Mutations in an antibody Fv against pseudoazurin

The target was pseudoazurin, a small copper-binding electron-transfer protein, from Gammaproteobacteria. The site was a methionine-rich surface formed mostly by loops. All structures and binding outcomes described here were computed, and none came from an assay.

Target sequence: MKKLAYTLLFTFFTLSTLAEEHVVKMLNAGKEGMMVFEPAVLSIKKGDTVKFVATDVSHNSSSVEGMIPEGADPWVGALSQDIEVTLTKEGVYVYQCTPHNMMAMVGVIKVESSSNLTQVKQRAESYKKTFLMNQERLDNYLSTI

Starting heavy and light variable domains: VH: DVQLQESGPGLVKPSQSLSLTCTVTGYSISKDGVSNWIRQFPGNKLEWMGYIISGGTTTYNPSLKSRISITRDTSKNQFFLQLNSVTTEDTATYYCAILRQLYEYWGQGTLVTVSA VL: DIVLTQSPTIMSVSPGEKVTLTCSASSSVDFFFLYWYQQKPGSSPKVWIYSASNLASGVPARFSGSGSGTSYSLTISSMEAEDAASYFCLQISVKSFTFGGGTKLELK

This is the structural model for those sequences.
């Protein structure tokens, strides 16, 4: 009977992974064109933090209502200020720069799985009607996850 | 080269409809962009009339919303203005213009006179 | 809903003088969507300054733009004869495009 062995196994189970911080820049211009977040599509683990950096002025990051996982906490960043968000619910999150929504200044975060992706894509059909420019941008981002 | 050309009748009688066509070359109106109608009155004031975007959604100046219609034919790369129930106050030079990635390209303009 | 006010309606300026044209908004606007247009008689308006301060292609370096919130300006450091034109500001929003009333700049 190896009664001493299960005490050692219980001790090893307490090691946890460190949460990562991911940086997303808010830009007037980038690889995808005008009014972009970079990276625009980000895959992270549960408990990771995303830091939105006001690299250029007059931008914010705000989650889009109805386009985040059920039970996830929304966020609303202040203009021209950095914001950090810690994401603990699995699924797809769509966010925007509120004053520049008409340029489709949006981004996508996947936390581990894309279980709500069908629901997000369905909501995106009405949401993208608020875009003046870059009308296919969100669909293109969602197609990569 | 993006080029826009307005066409349509230069004279319209009061209470009738004004109809204009914008023909676009060098850019597809079904691609990303905003297709506008803008008019300039005697005395040089500019008025934005409305737009149609690449997905087909329209937005109109509230002062015109009961009288204006903007449509398009993507197969001919054209978009259209209809302004109903015109008066002499609708006499203006009418421009079509496309906003593409912060640059706006303008047609040459066409004068429409509303007179009996 | 935004009103852009440009005054005076006409401005006469001697060659070599500094020119400042103003555009005042009834409420705060995003400078990124604030434009200036130059129009000469018989021609359509041309984008002259975009996003409040960026010169369009081919615009002479004597032009500059500045401003934020409710107050914007276009400056010519030294007036030249070819600068005589009408100048309009434009604000772009999802609900409307709003033009200022314009300033006619004449050579004295």
């Amino acid at each position: 009977m190896k009664k001493l062995a299960y005490t050692l196994l219980f001790t090893f189970f307490t090691l946890s992974t460190l949460a990562e911080e991911h940086v997303v820049k808010m830009l007037n211009a980038g690889k995808e064109g005008m009014m972009v977040f970079e990276p625009a599509v980000l895959s992270i683990k549960k408990g990771d933090t995303v830091k939105f950096v006001a690299t250029d002025v007059s931008h914010n990051s705000s989650s889009v209502e109805g386009m985040i996982p059920e039970g996830a906490d929304p966020w609303v960043g202040a203009l021209s200020q950095d914001i950090e968000v810690t994401l603990t619910k699995e699924g797809v999150y769509v966010y925007q720069c509120t004053p520049h929504n008409m340029m489709a200044m949006v981004g996508v975060i996947k936390v581990e799985s894309s279980s709500n992706l069908t629901q997000v894509k369905q909501r995106a059909e009405s949401y993208k009607k608020t875009f003046l420019m870059n009308q296919e941008r969100l669909d293109n981002y969602l197609s990569t996850i | 080269d993006v080029q826009l050309q307005e066409s349509g009748p230069g004279l319209v009688k009061p209470s009738q409809s004004l109809s204009l066509t914008c023909t676009v070359t060098g850019y597809s109106i079904s691609k990303d962009g905003v297709s506008n109608w803008i008019r300039q009155f005697p005395g040089n004031k500019l008025e934005w009339m409305g737009y149609i975007i690449s997905g087909g959604t329209t937005t109109y100046n509230p002062s015109l919303k009961s009288r204006i219609s903007i449509t398009r034919d993507t197969s001919k790369n054209q978009f259209f203005l209809q302004l109903n129930s015109v008066t002499t106050e609708d006499t203006a030079t009418y421009y079509c213009a496309i906003l593409r990635q912060l640059y706006e390209y303008w047609g040459q303009g066409t004068l429409v006179t509303v007179s009996a | 809903d935004i009103v852009l006010t440009q005054s005076p309606t006409i401005m006469s300026v001697s060659p070599g003088e500094k020119v400042t044209l103003t555009c005042s908004a009834s409420s705060s606007v995003d400078f990124f969507f604030l434009y200036w247009y130059q129009q000469k008689p018989g021609s359509s308006p041309k984008v002259w300054i975009y996003s409040a301060s960026n010169l369009a292609s081919g615009v002479p370096a004597r032009f500059s733009g500045s401003g934020s919130g409710t107050s914007y300006s276009l400056t010519i450091s030294s007036m030249e004869a070819e600068d005589a034109a009408s100048y309009f500001c434009l604000q772009i929003s999802v609900k409307s495009f709003t033009f200022g009333g314009g300033t006619k700049l004449e050579l004295k």

Numbering is sequential along each chain. Residues labelled heavy or light belong to the antibody. At the start, the heavy chain contacted target Met34, Met103 and Leu132 through Gln135, while the light chain contacted target Met35, His100, Met102 and Met103. Each trial was built on and compared with the reference, the best design up to that point.

Trial 1. Mutating light phenylalanine 33 to asparagine sharply decreased predicted affinity. This CDR-L1 ring had rested against target His100, Met102 and Met103, and without it the complex could not be modelled reliably. A small polar amide was probably a poor partner for the two hydrophobic methionines.

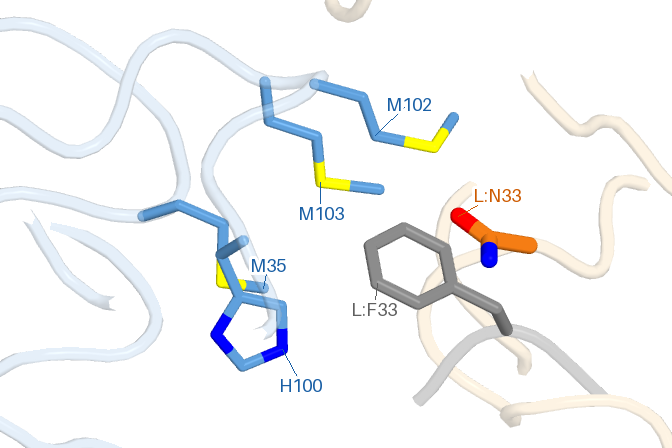
Light phenylalanine 33 to asparagine near target Met35, His100, Met102 and Met103, with the old side chain gray, the new one orange and target residues blue. In every panel, a dashed line is a polar contact in that particular model; only those that persist from model to model count as bonds in the text.

Trial 2. Heavy aspartate 32 to histidine, heavy valine 34 to isoleucine and light phenylalanine 32 to tyrosine together caused a large decrease in predicted affinity. The original residues had contacted target Asn134, Leu132 and Met35, respectively. All three replacements were larger, so crowding was possible, but no dependable binding geometry emerged to show it.

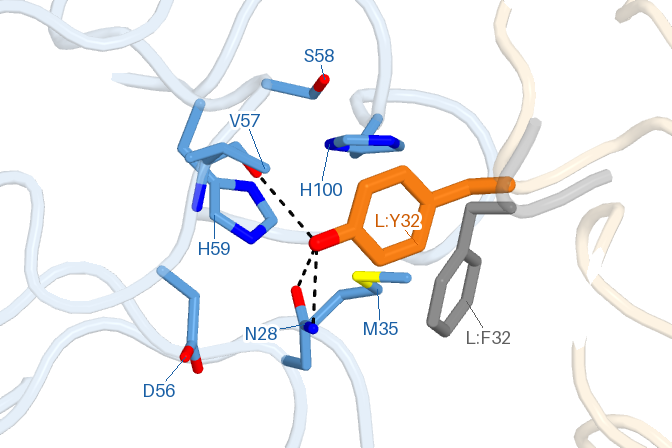
Light phenylalanine 32 to tyrosine, with target residues including Met35, Ser58 and His100.

Trial 3. Predicted affinity fell steeply with heavy aspartate 32 to isoleucine, light phenylalanine 33 to threonine and light valine 94 to leucine. The residues beside target Asn134 and Met102 changed, and the antibody's placement became uncertain. Losing the light Phe33 ring may have sufficed, as in trial 1.

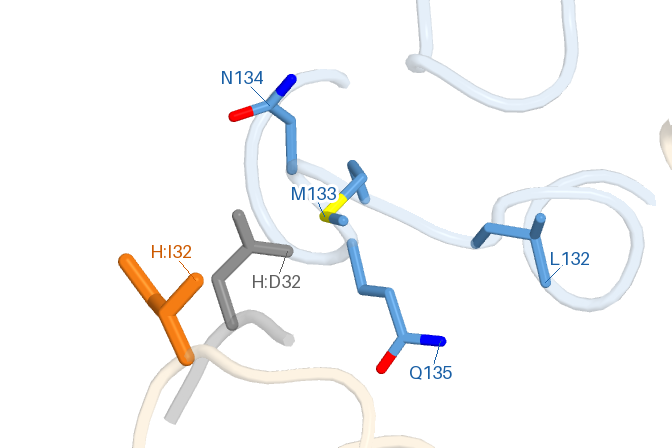
Heavy aspartate 32 to isoleucine, laid onto the earlier design's pose, with target Leu132 through Gln135.

Trial 4. Heavy aspartate 32 to leucine, heavy leucine 99 to tyrosine and light phenylalanine 33 to methionine greatly decreased predicted affinity. The original side chains had met target Asn134, Met133 and the His100/Met102/Met103 patch, respectively, and the new contacts could not be established. Methionine kept light position 33 hydrophobic but lacked the flat ring, one possible cause among three.

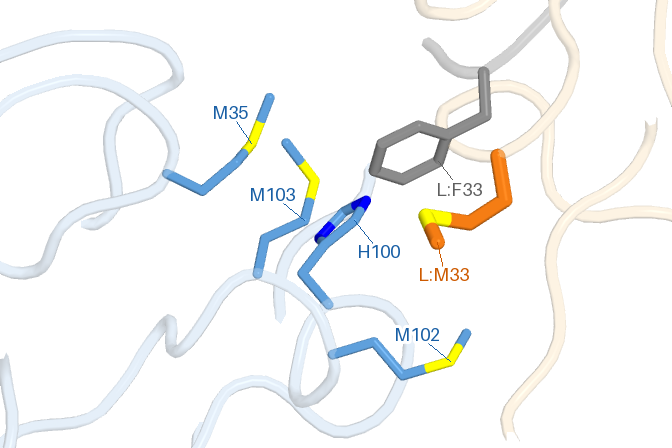
Light phenylalanine 33 to methionine, with target Met35, His100, Met102 and Met103.

Trial 5. With heavy isoleucine 53 to lysine, light alanine 56 to glutamate and light valine 94 to leucine, predicted affinity increased, and the design became the reference. Heavy Lys53, in CDR-H2, kept the contacts with target Leu132 and Gln135 and added hydrogen bonds to the backbone of target Lys129 and Phe131. Lysine suits such a spot because its long stem can lie along a surface while its amine reaches carbonyl oxygens. Light Leu94 retained target Met102 and also reached Thr130, and light Phe97 gained target Leu132. Light position 56 had no stable contact either way. The added contacts plausibly shared the credit.

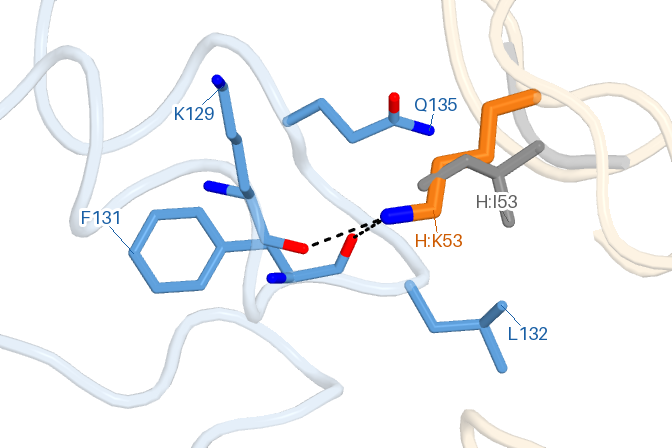
Heavy isoleucine 53 to lysine, with target Lys129, Phe131, Leu132 and Gln135.

Trial 6. Three heavy-chain mutations, glycine 33 to alanine, serine 54 to glycine and leucine 99 to asparagine, decreased predicted affinity. Two hydrogen bonds to target Gln135 disappeared, one from the backbone of heavy Gly33 and one from heavy Ser54. Heavy Asn99 only grazed target Met133, which leucine had lain against. Both the polar and the hydrophobic losses probably mattered.

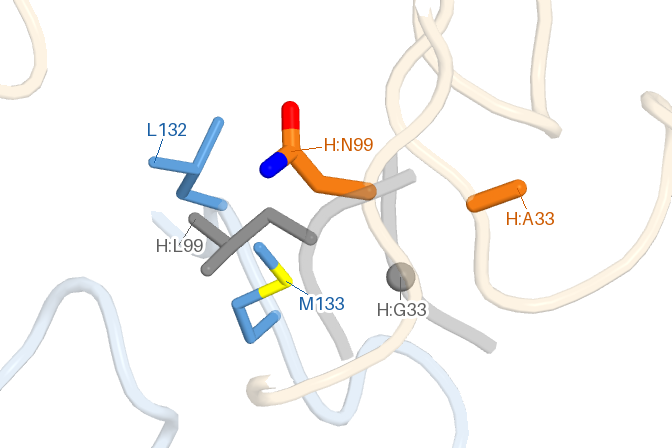
Heavy glycine 33 to alanine and leucine 99 to asparagine, with target Leu132 and Met133.

Trial 7. A large decrease in predicted affinity followed heavy glycine 33 to asparagine, heavy valine 34 to isoleucine and light phenylalanine 32 to arginine. The reference residues had bonded to target Gln135, touched Leu132, and lain against Met35 and His100, respectively. No trustworthy complex was obtained, though a charged arginine may have suited the Met35 surface poorly.

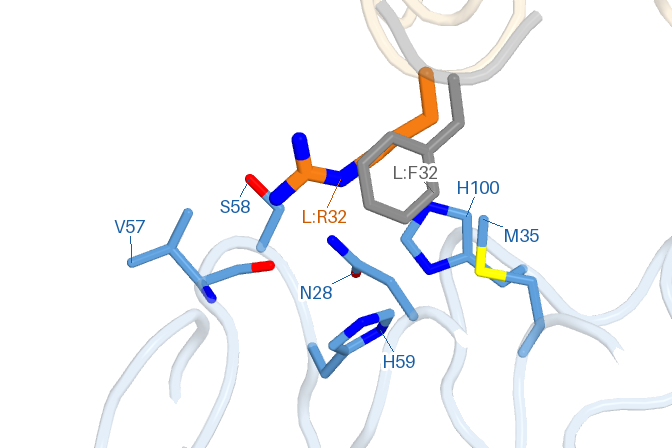
Light phenylalanine 32 to arginine, laid onto the earlier design's pose, with target residues including Met35, Ser58 and His100.

Trial 8. Heavy leucine 99 to arginine, glutamine 101 to aspartate and glutamate 104 to methionine, all in CDR-H3, sharply lowered predicted affinity. Heavy Leu99 had contacted target Met133, and heavy Gln101 had touched target Met34 and bonded to Asn134; heavy Glu104 had no lasting contact. The variant's binding mode was unresolved. Placing a charge against target Met133 was one plausible cost.

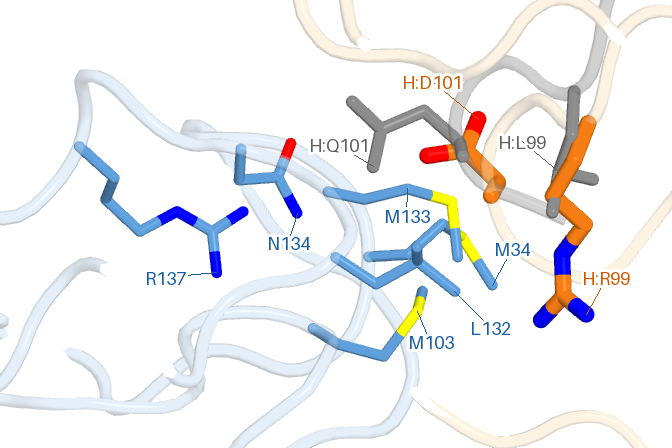
Heavy glutamine 101 to aspartate and leucine 99 to arginine, with target residues including Met34, Met133 and Asn134.

Trial 9. Three light-chain mutations, aspartate 30 to asparagine, serine 96 to alanine and phenylalanine 97 to tryptophan, increased predicted affinity and were carried forward. Light Asp30 had only brushed target Pro99 and His100, whereas Asn30 hydrogen-bonded to the Pro99 backbone. An amide can donate to a carbonyl oxygen, which a charged carboxylate cannot. This was the likeliest benefit, since light position 96 stayed clear of the target and light Trp97 lost the steady contact with target Leu132.

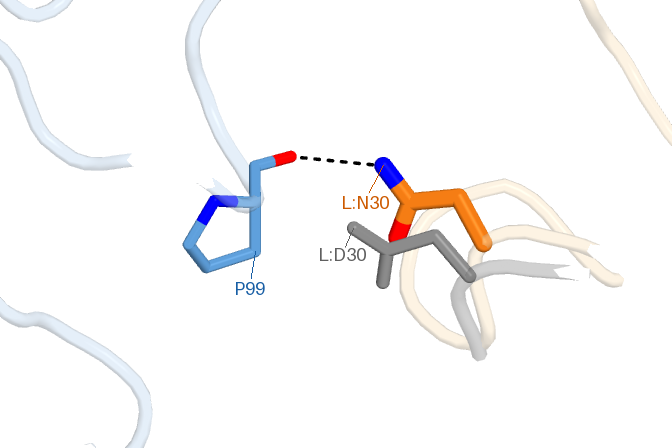
Light aspartate 30 to asparagine beside target Pro99, with the old binder laid onto the new pose.

Trial 10. Predicted affinity decreased with heavy leucine 99 to tyrosine, heavy leucine 102 to phenylalanine and light serine 93 to glycine. Heavy Tyr99 kept target Met133 and added Leu132, while light Leu94 lost its own contact with that leucine. Heavy Phe102 kept target Met34 but exchanged Met103 for Met35, and heavy Gln101 gained target Met133. Light position 93 stayed marginal to target Met102. These exchanges did not clearly explain the decrease.

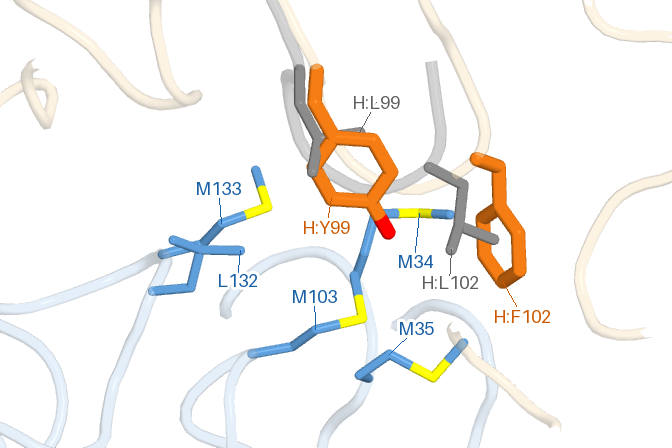
Heavy leucine 102 to phenylalanine and leucine 99 to tyrosine, with target Met34, Met35, Met103, Leu132 and Met133.

Trial 11. Light phenylalanine 31 to glutamate alone increased predicted affinity, giving a new reference. Light Phe31 had contacted target Leu79. Glutamate made no steady contact, and the neighbouring light Phe32 took up Leu79 instead. Removing one ring may have let the other settle more favorably.

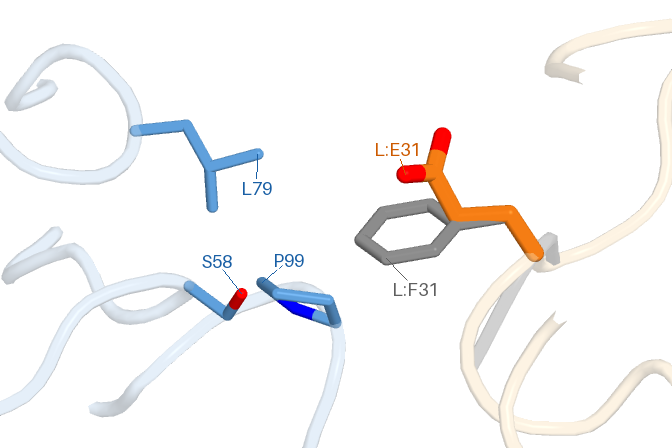
Light phenylalanine 31 to glutamate, with target Ser58, Leu79 and Pro99.

Trial 12. Heavy lysine 53 to isoleucine, light leucine 94 to arginine and light tryptophan 97 to phenylalanine produced a large decrease in predicted affinity. Heavy Ile53 touched only target Gln135, losing Leu132 and the backbone bonds. Light Phe32 shifted from target Ser58, Leu79 and Pro99 to Met35 and Met103, and light position 97 lost a faint contact with target Leu132. Light Arg94 added target Met102 and hydrogen bonds to Asn101 and the Thr130 backbone, but these apparently did not compensate.

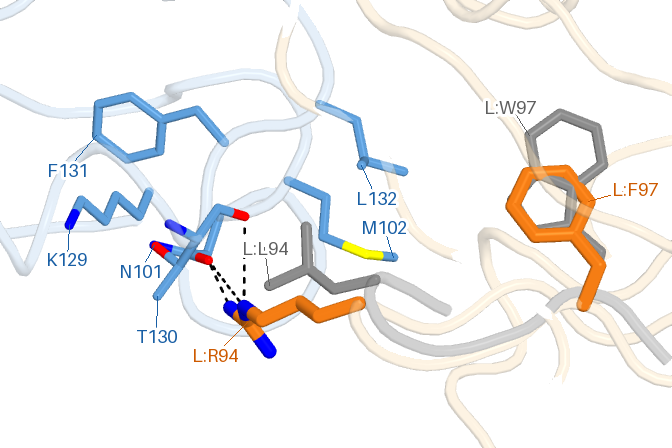
Light leucine 94 to arginine and tryptophan 97 to phenylalanine, with target residues including Asn101, Met102, Thr130 and Leu132.

Trial 13. Heavy glycine 55 to serine, glutamine 101 to aspartate and leucine 102 to phenylalanine raised predicted affinity, and this design became the reference. Heavy Ser55 turned a marginal contact with target Gln135 into a hydrogen bond. Heavy Asp101 kept target Met34 and Met103 but lost the bond to Asn134, which heavy Asp32 now touched. Heavy Phe102 met target Met34, Met35 and Met103, as leucine had, with a ring well suited to methionine sulfur. The aspartate and phenylalanine had each appeared in a rejected design, so their effects may have depended on accompanying mutations.

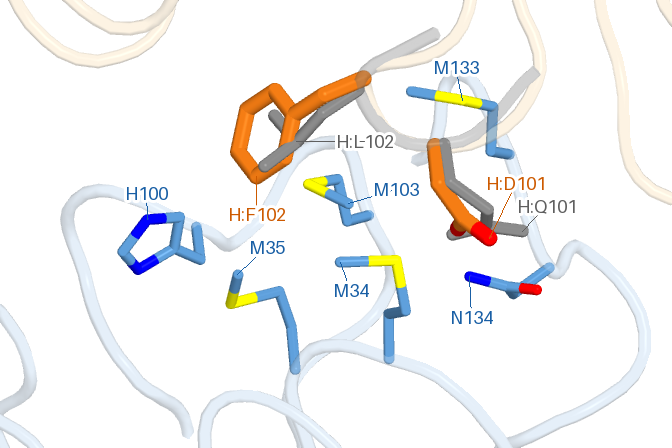
Heavy glutamine 101 to aspartate and leucine 102 to phenylalanine, with target residues including Met34, Met35, Met103 and Asn134.

Trial 14. Predicted affinity dropped greatly with heavy serine 55 to tyrosine, arginine 100 to tryptophan and phenylalanine 102 to valine. Heavy Val102 reached only target Met34, giving up Met35 and Met103, and heavy Asp101 also lost Met103. Heavy Tyr55 touched target Gln135 and Glu136 but moved its hydrogen bond to the latter, while heavy position 100 stayed peripheral to target Met133. Uncovering the methionines was a likely cost.

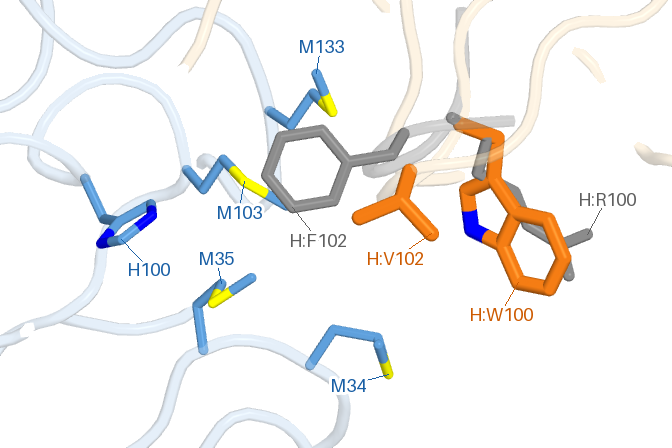
Heavy phenylalanine 102 to valine and arginine 100 to tryptophan, with target residues including Met34, Met35, Met103 and Met133.

Trial 15. Heavy aspartate 101 to asparagine, light serine 93 to isoleucine and light leucine 94 to isoleucine sharply decreased predicted affinity. Heavy Asp101 had contacted target Met34 and Met103, light Ser93 had skimmed target Met102, and light Leu94 had met target Thr130 and Leu132. Adjacent branched isoleucines may have strained CDR-L3, but the model was too uncertain to tell.

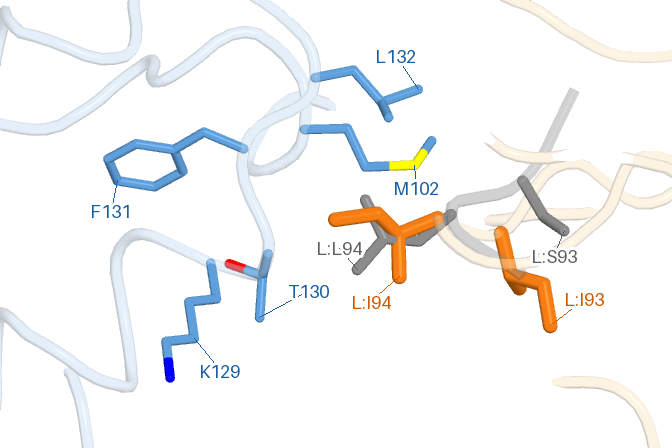
Light leucine 94 and serine 93, each to isoleucine, with target residues including Met102, Thr130 and Leu132.

Trial 16. Heavy lysine 53 to threonine, light phenylalanine 32 to histidine and light phenylalanine 33 to methionine gave a large decrease in predicted affinity. Heavy Thr53 and the heavy Ser55 backbone bonded to target Gln135, but the shorter threonine missed target Lys129, Phe131 and Leu132. Light His32 kept target Ser58, Pro99 and His100 but lost Leu79. Light Met33 preserved contact with target Met102 and Met103. As in trial 12, losing the lysine's reach probably contributed.

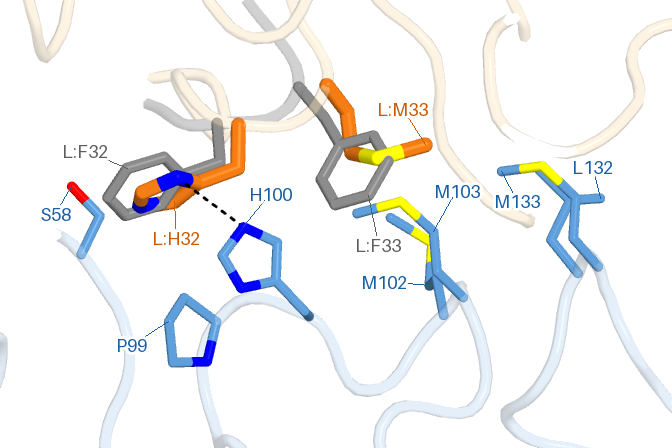
Light phenylalanine 32 to histidine and phenylalanine 33 to methionine, with target residues including Ser58, Pro99, His100, Met102 and Met103.

Trial 17. After heavy glycine 33 to asparagine, heavy serine 55 to alanine and light leucine 94 to threonine, predicted affinity was far lower. Heavy Asn33 gained a backbone hydrogen bond to target Gln135, but heavy Ala55 lost the serine's bond. Light Thr94 left target Thr130 and Leu132 and scarcely reached Met102. Heavy Lys53 also lost target Leu132, and heavy Asp101 lost target Met34 and Met103, while light Phe32 gained target Met35 and Met103. The spread of changes suggested a shifted interface.

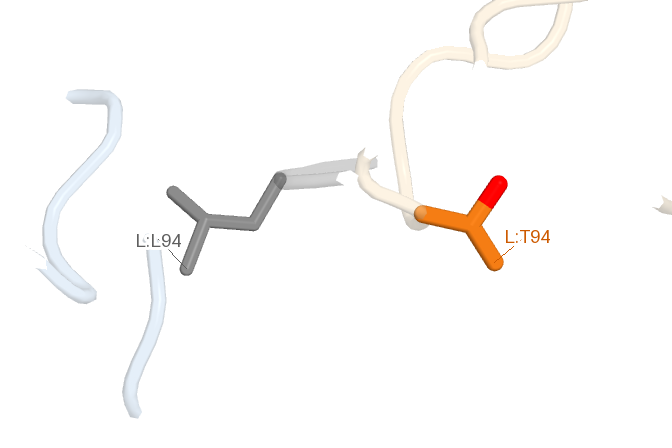
Light leucine 94 to threonine, with the old binder laid onto the new pose and no target residue close enough to draw.

The best design was that of trial 13, which also carried the mutations of trials 5, 9 and 11. Its predicted affinity was far above the starting design's, and its interface was modelled with confidence.

Final sequences: VH: DVQLQESGPGLVKPSQSLSLTCTVTGYSISKDGVSNWIRQFPGNKLEWMGYIKSSGTTTYNPSLKSRISITRDTSKNQFFLQLNSVTTEDTATYYCAILRDFYEYWGQGTLVTVSA VL: DIVLTQSPTIMSVSPGEKVTLTCSASSSVNEFFLYWYQQKPGSSPKVWIYSASNLESGVPARFSGSGSGTSYSLTISSMEAEDAASYFCLQISLKAWTFGGGTKLELK

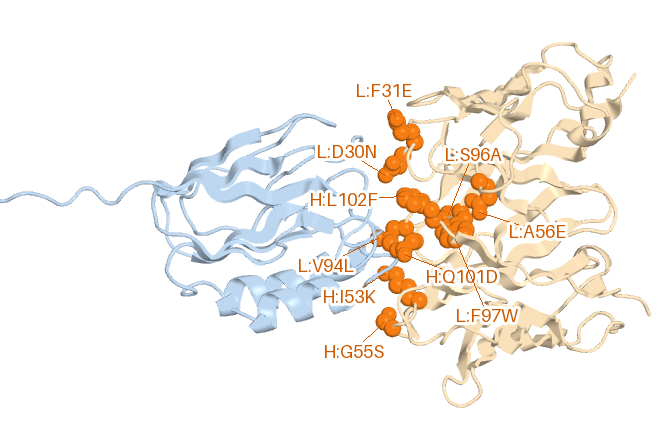
The final complex, with the target pale blue, the binder pale orange and side chains that differ from the start as orange spheres.

The predictions favored large hydrophobic side chains over the target's methionines: light Phe33 against Met102 and Met103, heavy Phe102 against Met34, Met35 and Met103 with heavy Asp101 alongside, and heavy Leu99 against Met133. Target Leu132 was surrounded by heavy Val34, Tyr51 and Lys53 and light Leu94. Light Phe32 spanned target Ser58, Leu79, Pro99 and His100, and predicted affinity was higher with glutamate than with a second ring at light position 31.

Around these contacts, the predictions favored well-placed hydrogen-bond donors: a long lysine at heavy 53 for the target Lys129 and Phe131 backbone, serines at heavy 54 and 55 for target Gln135, and asparagine at light 30 for the target Pro99 backbone. They disfavored designs that replaced light Phe32, light Phe33 or heavy Leu99, shortened heavy Lys53, or put valine at heavy 102, and new hydrogen bonds elsewhere did not make up the loss. Only the preferences at light positions 31 and 33 were tested by single mutations; the rest were inferred from combinations.